The target is a HicB-like antitoxin of toxin-antitoxin system domain-containing protein from Bacteria candidate phyla.

Target sequence: MAKYIKKVNSEFGLPVSFLKEGDSFIAYTPALDLSTSGDTFEEAQKNFVEAVNIFFEELVKMGTVDDVLTELGWQKENGKYIPPVVVSNQTETFSFSFPN

Starting minibinder sequence: MSEEELKEEFWREFKEASKRFIERMGLEPKPIPDYDPLVSLEEKYRYIEKNMPRGQASFFRHIFKALLKLLEKKIEALR

Folding the sequences together gives this model.
């Protein structure tokens, strides 16, 4: 008798911000609190996609997808995980007097 | 399995997950000390942060934390 493991494909988008830090580019998603870096913008973007893919692959292997995503604020609806949604991105201005 | 065997399994799984990530990303890993993984939790976080490119340290932190929670559940089940 053949055993079949049911595969479920999920497609979702993640918000990602790119930062320049010195000579490196950092890609970050608040949806997973996950970042990666690259020497160029394109490399950082490529590395980010790979890091997210590996991240989910490892969580599946560990059997910890539900625990980790729930802690990160994801919701489960009809058997699908829904990432947190970015409501706004803004720049705030601050003034501070540093000693000497 | 004993508590000690569970700790050894934890460290093995973390090293293997780290190796898969490092190989896929084309990184050069630095050695992680080979002793009790729970004694040096914060030291392992600091070591990873110092020795991995800053942007990629978060992956190791998440995997380490997830595996630690699994270990804690398994140890609790022994009691």
């Amino acid at each position: 008798m053949a055993k079949y493991i049911k595969k479920v494909n999920s497609e979702f988008g993640l918000p990602v911000s790119f930062l320049k830090e010195g000579d490196s580019f950092i890609a970050y998603t608040p949806a997973l609190d996950l970042s990666t870096s690259g020497d160029t913008f394109e490399e950082a973007q490529k590395n980010f996609v790979e890091a997210v893919n590996i991240f989910f692959e490892e969580l599946v292997k560990m059997g910890t997808v539900d625990d980790v995503l729930t802690e990160l604020g994801w919701q489960k609806e009809n058997g699908k995980y829904i990432p947190p949604v970015v409501v706004s991105n803004q720049t705030e201005t601050f003034s501070f007097s540093f000693p000497n | 399995m004993s508590e000690e065997e569970l700790k050894e399994e934890f460290w093995r799984e973390f090293k293997e997950a780290s190796k898969r990530f490092i190989e896929r990303m084309g990184l050069e890993p630095k050695p992680i000390p080979d002793y009790d993984p729970l004694v040096s939790l914060e030291e392992k976080y600091r070591y990873i942060e110092k020795n991995m490119p800053r942007g990629q340290a978060s992956f190791f932190r998440h995997i380490f934390k997830a595996l630690l929670k699994l270990l804690e559940k398994k140890i609790e089940a022994l009691r």

All structures and binding effects here come from computation, not from measurement.

## Design 1

The starting binder, the first working design, receives p.Arg54Asp and p.Ile63Phe in helix 3. Arg54 forms a salt bridge with target Glu21, and Ile63 rests against target Glu58 and Met62.

It seems from the prediction that this variant binds far less strongly than the working design. No reliable bound arrangement emerges. Aspartate may repel Glu21, or phenylalanine may crowd its neighbours, but the effects cannot be separated. Neither mutation is kept.

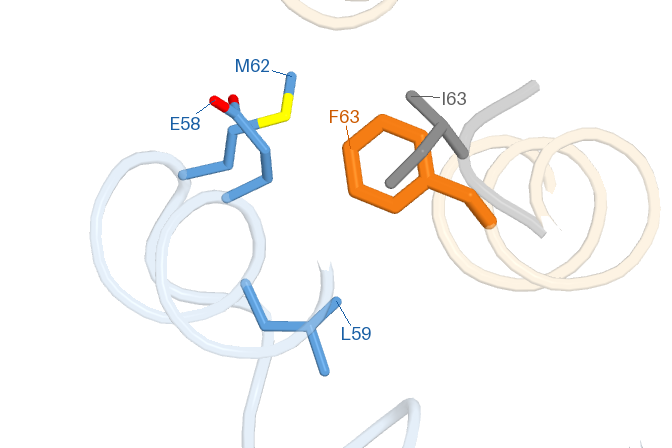
Binder p.Ile63Phe near target Glu58, Leu59 and Met62, with the old side chain gray, the new one orange and target residues blue. Here and below, any dashes link polar atoms that lie close in one sampled model; the discussion ignores those that don't recur across predictions.

## Design 2

This design pairs p.Arg20Ala with p.Arg54Val. Arg20, in helix 1, bridges to target Glu58 and lies against the like-charged target Lys61, while Arg54 pairs with target Glu21.

If the binder is edited this way, it is predicted to bind much less strongly, and both mutations are dropped. Its placement on the target is uncertain. Neither replacement is charged, so lost salt bridges are a plausible cause.

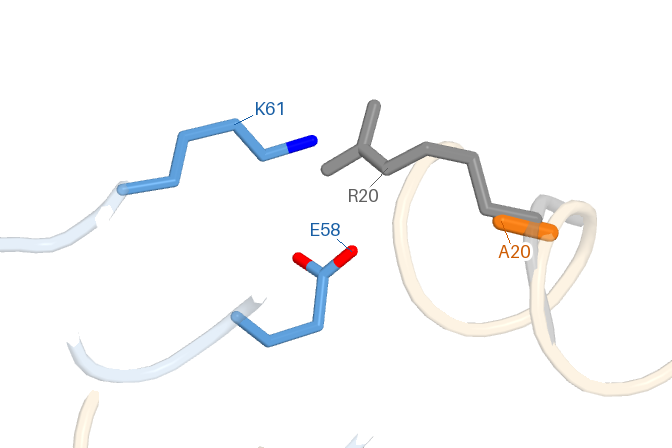
Binder p.Arg20Ala beside target Glu58 and Lys61.

## Design 3

The mutations are p.Arg24Met and p.Arg54Ser. From helix 1, Arg24 forms salt bridges with target Glu50 and Glu57 and touches target Ile54. Arg54 is the partner of target Glu21.

So, this variant versus the working design: predicted binding is far weaker, and the variant is set aside. Again there is no trustworthy pose. Replacing Arg54 is the common thread so far, which suggests that its salt bridge matters, though another mutation always accompanies it.

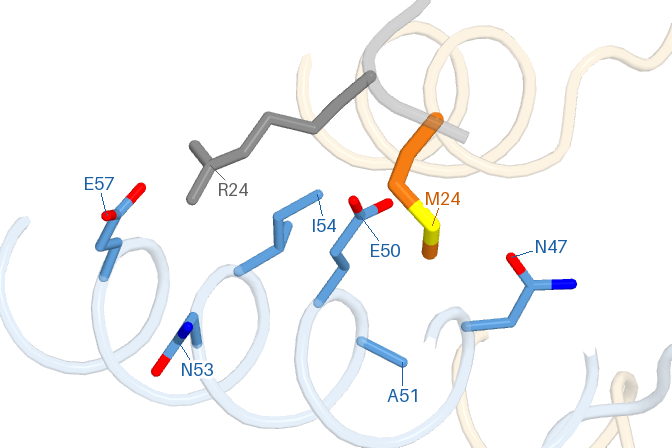
Binder p.Arg24Met with target residues including Glu50, Ile54 and Glu57.

## Design 4

On its own, p.Arg20Lys changes the helix 1 residue that pairs with target Glu58 and leans on target Lys61.

The variant seems, as modelled, to bind about as strongly as the working design. Lys20 bridges to target Glu57 and Glu58. Binder Ala17 gains contact with Glu58, while binder Ile63 loses target Met62. Either long, positive side chain apparently serves this acidic patch, and Arg20 stays.

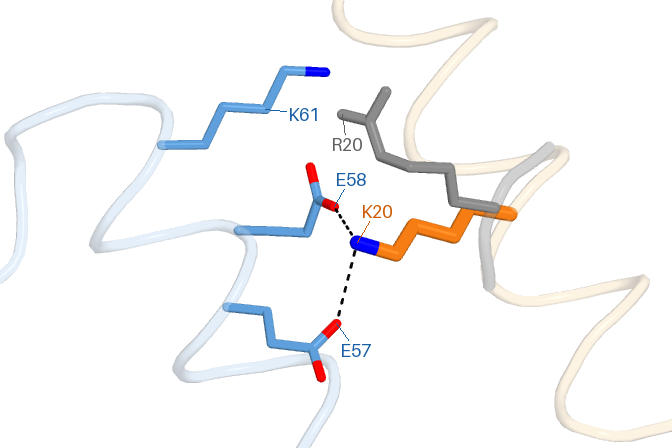
Binder p.Arg20Lys near target Glu57, Glu58 and Lys61.

## Design 5

The mutation p.Gln56Glu falls early in helix 3, where Gln56 sits against target Thr36.

With this edit, the binder is expected to bind more strongly. Glu56 keeps the Thr36 contact and adds hydrogen bonds to the backbone and side chain of target Ser37. A carboxylate is a strong hydrogen-bond acceptor, and at the same reach it probably suits these donors better than an amide does. This becomes the working design.

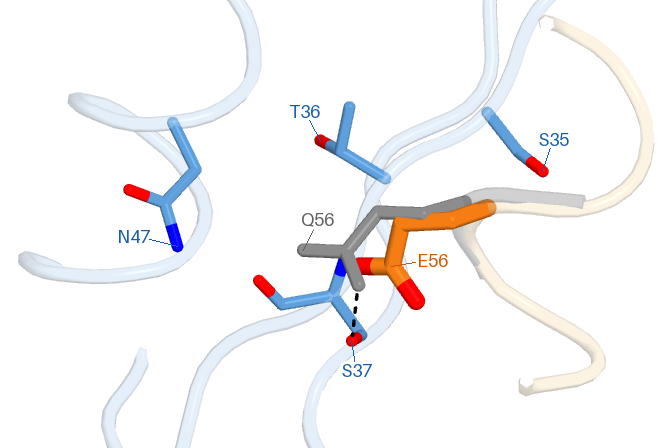
Binder p.Gln56Glu with target Ser35, Thr36, Ser37 and Asn47.

## Design 6

Here p.Phe21Met joins p.Ser58Gln. Phe21, in helix 1, contacts target Ile54. Ser58, in helix 3, sits against target Leu34 and hydrogen-bonds to the backbone and side chain of target Ser35.

Set against the working design, the variant is computed to bind far more weakly and is not kept. Met21 only grazes Ile54, and Gln58 touches target Asp33 in place of the serine's contacts. Binder Gly55 also loses its backbone hydrogen bond with target Thr36. Glutamine may be too long for this close approach to the target strand, although losing the aromatic ring could contribute.

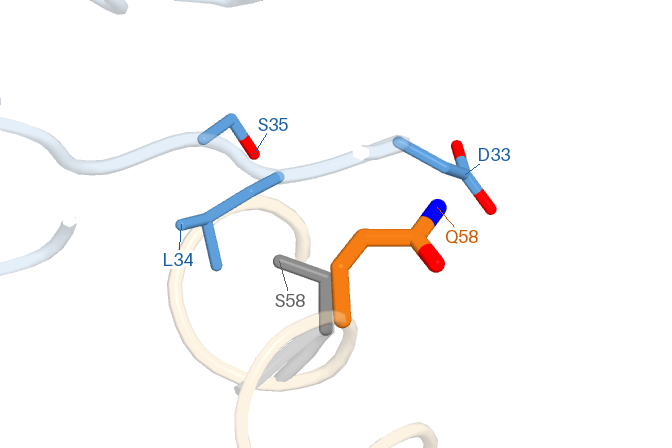
Binder p.Ser58Gln beside target Asp33, Leu34 and Ser35.

## Design 7

Both p.Arg24Lys and p.Glu56Asp preserve charge. Arg24 bridges to target Glu50 and Glu57 and lies against Glu50 and Ile54, while Glu56 touches target Thr36 and hydrogen-bonds to Ser37.

It seems that this variant binds much less strongly in the model, so the working design stands. Lys24 retains only the Ile54 contact. Asp56 still bonds to the Ser37 side chain but misses its backbone. Elsewhere, binder Phe59 gains target Glu58, and binder Lys65 loses a salt bridge with target Glu71. Shorter reach at either mutated position may be responsible.

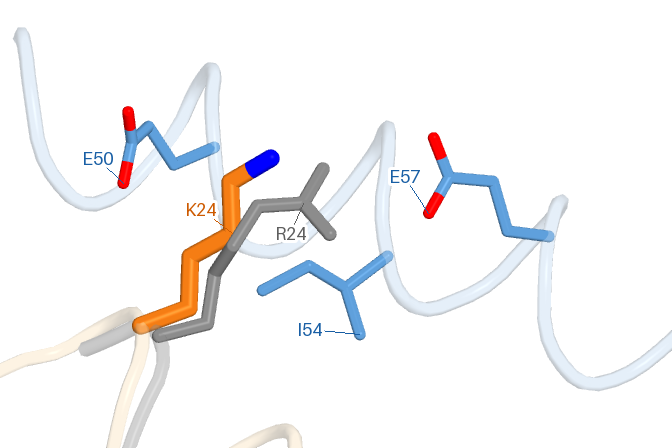
Binder p.Arg24Lys near target Glu50, Ile54 and Glu57.

## Design 8

The mutations are p.Arg20Leu in helix 1 and p.Lys69Val in helix 3. Arg20 pairs with target Glu58 and touches target Lys61, and Lys69 pairs with target Glu71.

If the binder takes these mutations, it is predicted to bind less strongly. Leu20 merely brushes Glu58, and Val69 has no lasting target contact. Binder Ala17 gains Glu58, but binder Arg24 loses its packing against target Glu50, and binder Lys65 its bridge to Glu71. Hydrophobic side chains probably cannot replace charge pairing on this acidic surface. Neither is kept.

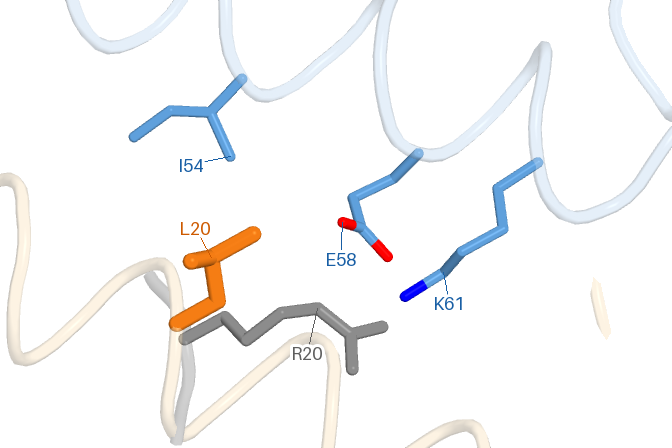
Binder p.Arg20Leu with target Ile54, Glu58 and Lys61.

## Design 9

Helix 3 receives p.His62Tyr and p.Ala66Phe. His62 hydrogen-bonds to the backbone of target Leu32 and Asp33 and nestles against Asp33 and Phe55. Ala66 touches target Met62.

So, the variant versus the working design: modelled binding is far weaker, and the pair is discarded. Tyr62 bonds to Asp33 and reaches target Leu72, but the backbone bonds are gone. Phe66 meets target Val68 and Glu71, and binder Ile63 loses target Glu58. The larger rings may disturb a close fit, with neither one's share isolated.

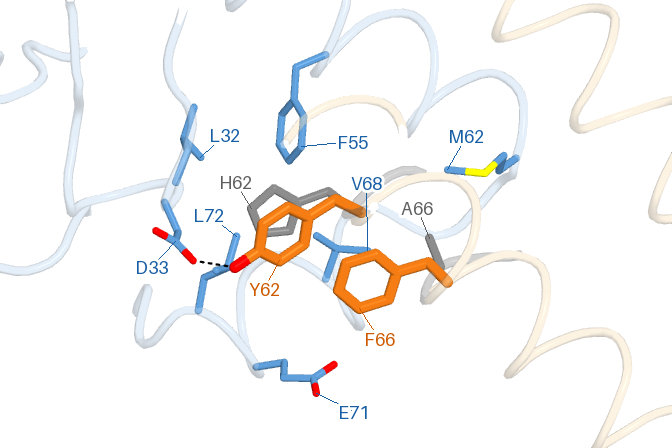
Binder p.His62Tyr and p.Ala66Phe among target Leu32, Asp33, Phe55, Met62, Val68, Glu71 and Leu72.

## Design 10

This design combines p.Arg24Thr and p.Arg54Tyr. Arg24 engages target Glu50, Ile54 and Glu57, and Arg54 bridges to target Glu21.

The prediction suggests that this variant binds far less strongly than the working design, which is retained. The complex is too uncertain for contacts to be read. Removing positive charge opposite separate acidic sites is a likely reason.

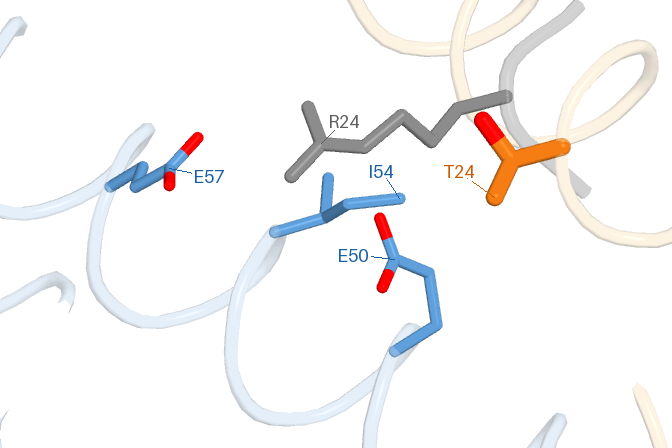
Binder p.Arg24Thr beside target Glu50, Ile54 and Glu57.

## Design 11

Here p.Arg24Ala accompanies p.Phe59Trp. Arg24 contacts target Glu50, Ile54 and Glu57. Phe59, in helix 3, sits on the hydrophobic patch of target Leu34, Ile54 and Phe55.

Edited this way, the binder is expected to bind about as strongly. Trp59 keeps that patch and hydrogen-bonds to the backbone of target Ala51, while Ala24 touches only Glu50. Binder Arg20 shifts from target Lys61 to Ile54 and Glu57, binder Ala17 gains target Glu58, and binder Phe21 and Met25 lose Ile54. The tryptophan and the shifted Arg20 may offset the lost salt bridges. The working design is unchanged.

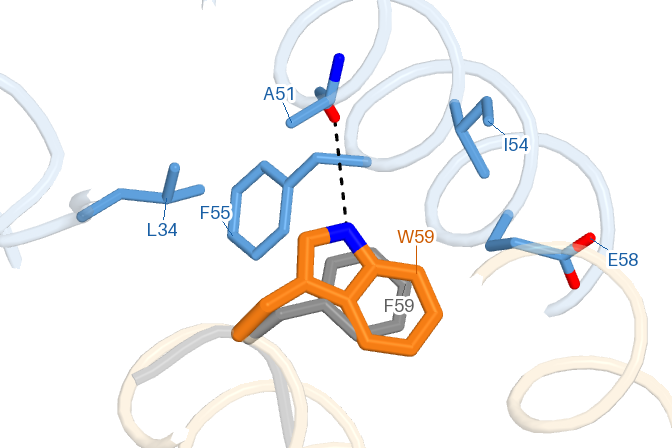
Binder p.Phe59Trp with target Leu34, Ala51, Ile54, Phe55 and Glu58.

## Design 12

The mutations are p.Asn51His and p.Ala66Glu. Asn51, in helix 2, has no consistent target contact, and Ala66, in helix 3, touches target Met62.

Compared with the working design, the variant is predicted to bind tighter. His51 remains out of contact. Glu66 lies against target Met62 and Val68, despite the like charge of target Glu71 nearby. Binder Phe59 gains target Glu58, and binder Leu70 gains Met62. The longer side chain may improve packing, but an indirect effect of His51 cannot be excluded. Both mutations are carried forward.

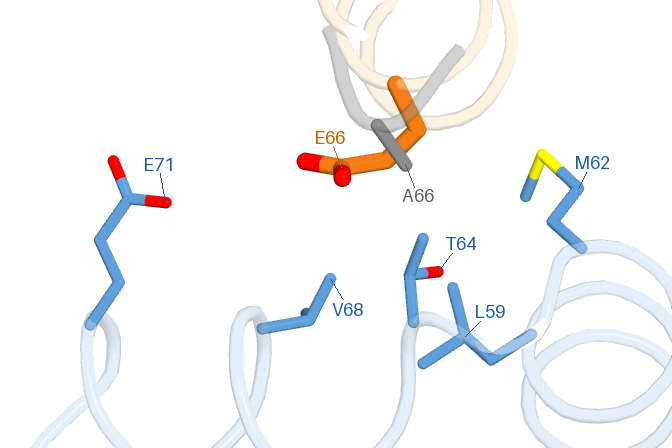
Binder p.Ala66Glu near target Leu59, Met62, Thr64, Val68 and Glu71.

## Design 13

The mutation p.Leu41Asp lies in helix 2, where Leu41 makes no sustained contact with the target.

It seems from the model that this variant binds less strongly, so Leu41 stays. Asp41 makes no sustained contact either, and the interface does not explain the result. Aspartate is a poor helix former and might unsettle the binder's own fold.

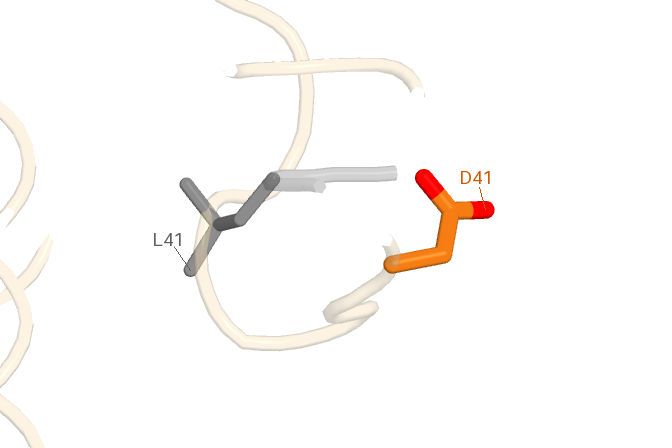
Binder p.Leu41Asp, with the old binder laid onto the new pose and no target residue near enough to draw.

## Design 14

This design pairs p.Ala17Ser with p.Gly55His. Ala17, in helix 1, just brushes target Glu58. Gly55, in helix 3, uses its backbone to hydrogen-bond with target Ser35 and the backbone of Thr36.

If so edited, the binder should bind about as strongly, by this prediction. Ser17 hydrogen-bonds to Glu58. His55 keeps the Ser35 bond, bonds to target Glu21 and touches target Ile26 and Ser37, but loses Thr36. Binder Phe21 gains target Ala51, binder Ser58 trades a Ser35 hydrogen bond for contact with target Leu34, and binder Arg24 loses packing against target Glu50. Gains and losses appear to cancel, and neither mutation is adopted.

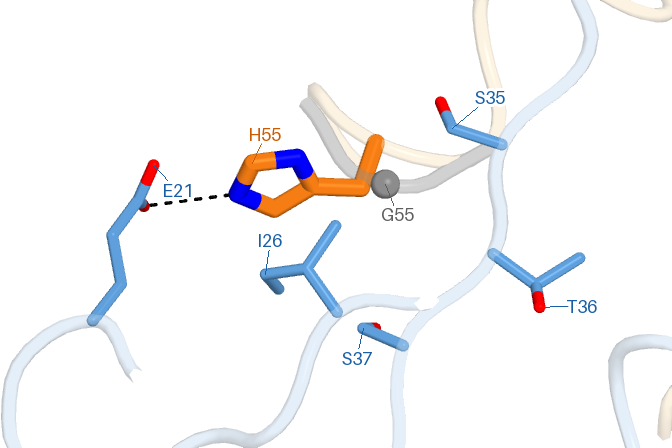
Binder p.Gly55His with target Glu21, Ile26, Ser35, Thr36 and Ser37.

## Design 15

Here p.Tyr45Leu joins p.Glu56His. Tyr45, in helix 2, has no stable target contact, whereas Glu56 lies against target Thr36 and hydrogen-bonds to it and to Ser37.

So, this variant versus the working design: computed binding is weaker, and the pair is dropped. His56 still touches Thr36 but makes none of the hydrogen bonds. Losing the carboxylate is a likely cause, though Leu45 could act through the fold.

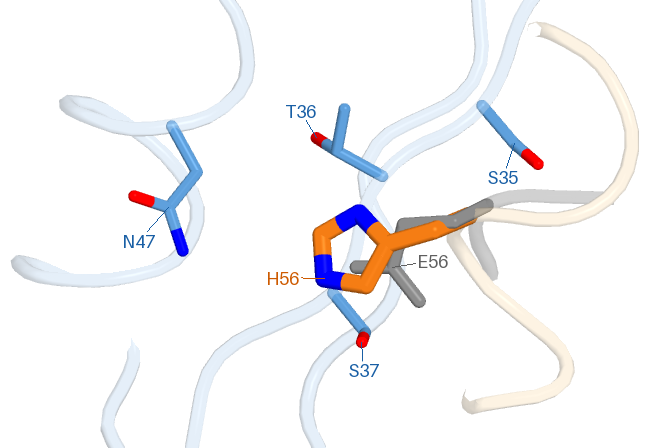
Binder p.Glu56His beside target Ser35, Thr36, Ser37 and Asn47.

## Design 16

Now p.Gly55His is made alone, at the glycine whose backbone bonds to target Ser35 and Thr36.

The variant seems to match the working design closely in predicted binding. His55 again reaches target Glu21, Ile26 and Ser37 and holds Ser35, while the Thr36 bond and a bond from binder Ser58 to Ser35 disappear. Histidine apparently fits, but only by exchanging one set of contacts for another. Gly55 stays.

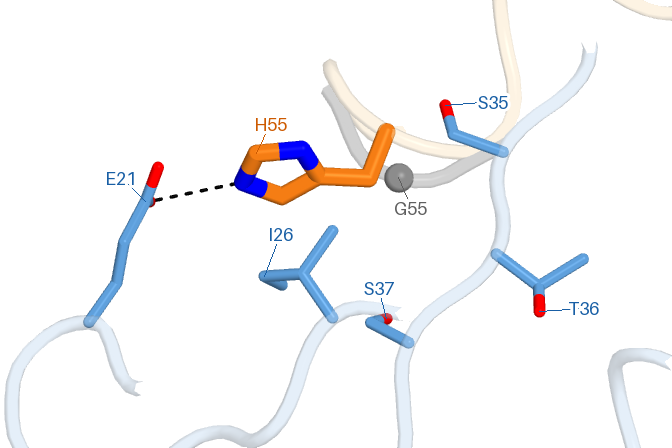
Binder p.Gly55His near target Glu21, Ile26, Ser35, Thr36 and Ser37.

## Design 17

The single mutation p.Glu56Ile replaces the glutamate that touches target Thr36 and hydrogen-bonds to Thr36 and Ser37.

With this edit, the binder is predicted to bind far less strongly. Ile56 only skims target Ser35, Thr36 and Ser37. Its branched, nonpolar side chain cannot accept hydrogen bonds, which probably makes it a poor partner for this polar strand. Glu56 is retained.

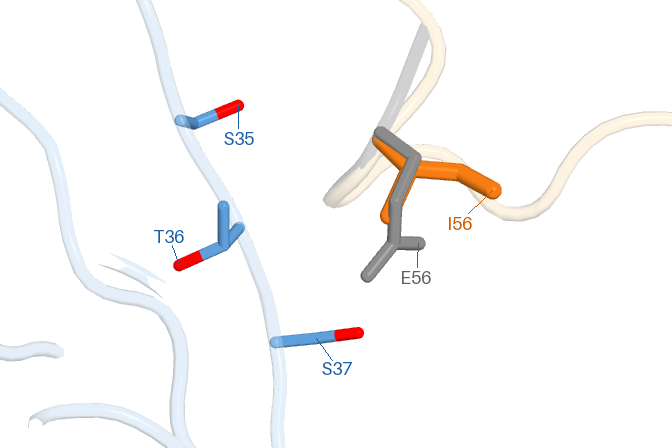
Binder p.Glu56Ile beside target Ser35, Thr36 and Ser37.

## Design 18

The mutations are p.Met52Leu, in the loop before helix 3, and p.Ala57Gln, within that helix. Neither original residue touches the target consistently.

Against the working design, the variant is modelled to bind tighter, and both mutations are carried forward. Neither new residue gains a lasting contact, and binder Met25 loses target Ile54, so the contacts do not account for the improvement. A subtle change in how helix 3 is held is possible.

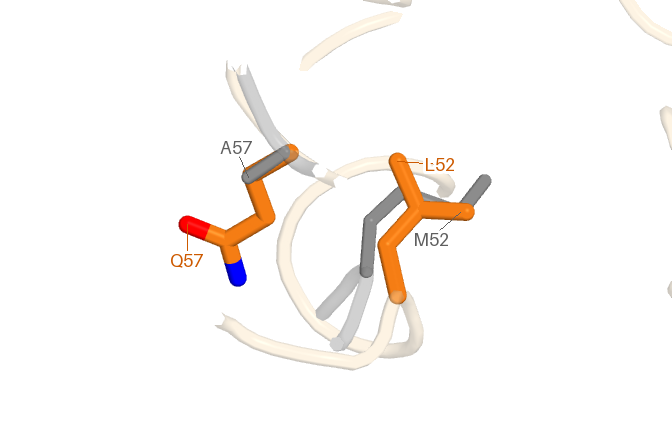
Binder p.Met52Leu and p.Ala57Gln, with no target residue close enough to show.

## Design 19

This design combines p.Met25Phe in helix 1 with p.Leu70Phe in helix 3. Met25 lies against target Asn47, Glu50 and Ala51, and Leu70 against target Met62 and Thr64.

It seems from the prediction that this variant binds much less strongly, and it is not kept. Phe25 has the same neighbours, but Phe70 loses Met62. The salt bridge to target Glu57 passes from binder Arg24 to Arg20, which leaves target Lys61, and binder Phe59 loses target Glu58. One or both rigid rings may push the helices out of their close fit.

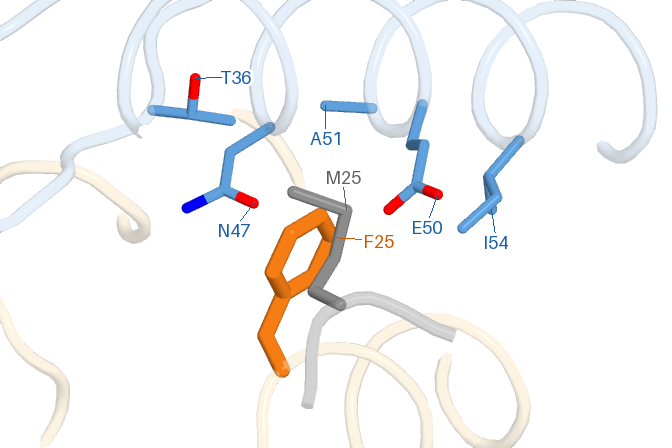
Binder p.Met25Phe with target Thr36, Asn47, Glu50, Ala51 and Ile54.

## The final design and what the target favors

The best overall is design 18, carrying p.Asn51His, p.Met52Leu, p.Gln56Glu, p.Ala57Gln and p.Ala66Glu. It is predicted to bind far more strongly than the starting binder, with a confidently modelled interface.

Final sequence: MSEEELKEEFWREFKEASKRFIERMGLEPKPIPDYDPLVSLEEKYRYIEKHLPRGEQSFFRHIFKELLKLLEKKIEALR

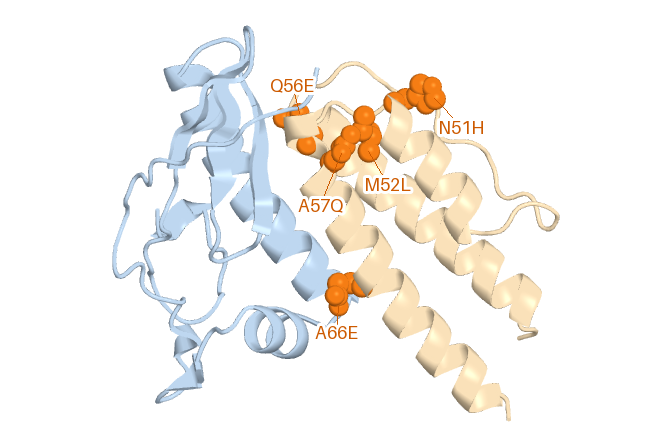
The whole final complex, with the target pale blue, the binder pale orange and the side chains that differ from the start as orange spheres.

Along the target strand from Asp33 to Ser37, the predictions favor precise hydrogen bonding from helix 3. Glutamate at binder position 56 has the clearest support, outperforming glutamine and isoleucine in single mutations. Aspartate and histidine there also fare worse, though only tested in pairs. Paired mutations likewise point to keeping the binder's small Ser58 and backbone-bonding His62, while position 55 accepts glycine or histidine.

Opposite the target's acidic residues, the predictions favor long, positive side chains: binder Arg54 for target Glu21, arginine or lysine at 20 for Glu58, Arg24 for Glu50 and Glu57, and Lys69 for Glu71. Every design lacking Arg54 loses a reliable pose, although none changes it alone, whereas alanine at 24 is tolerated alongside Trp59. Binder Arg61 pairs with target Asp33 but is untested.

Against the target's helices, the favored binder has an aromatic residue at 59, hydrophobic support from Phe21, Met25, Ile63, Leu67 and Leu70, and Glu66 reaching target Met62 and Val68. The predictions argue against shortening Glu56 or making it nonpolar, against stripping salt bridges without compensation, and against aspartate at 41. They also urge caution with extra bulk, since every paired design that puts phenylalanine at binder position 25, 63, 66 or 70 is computed to bind far more weakly.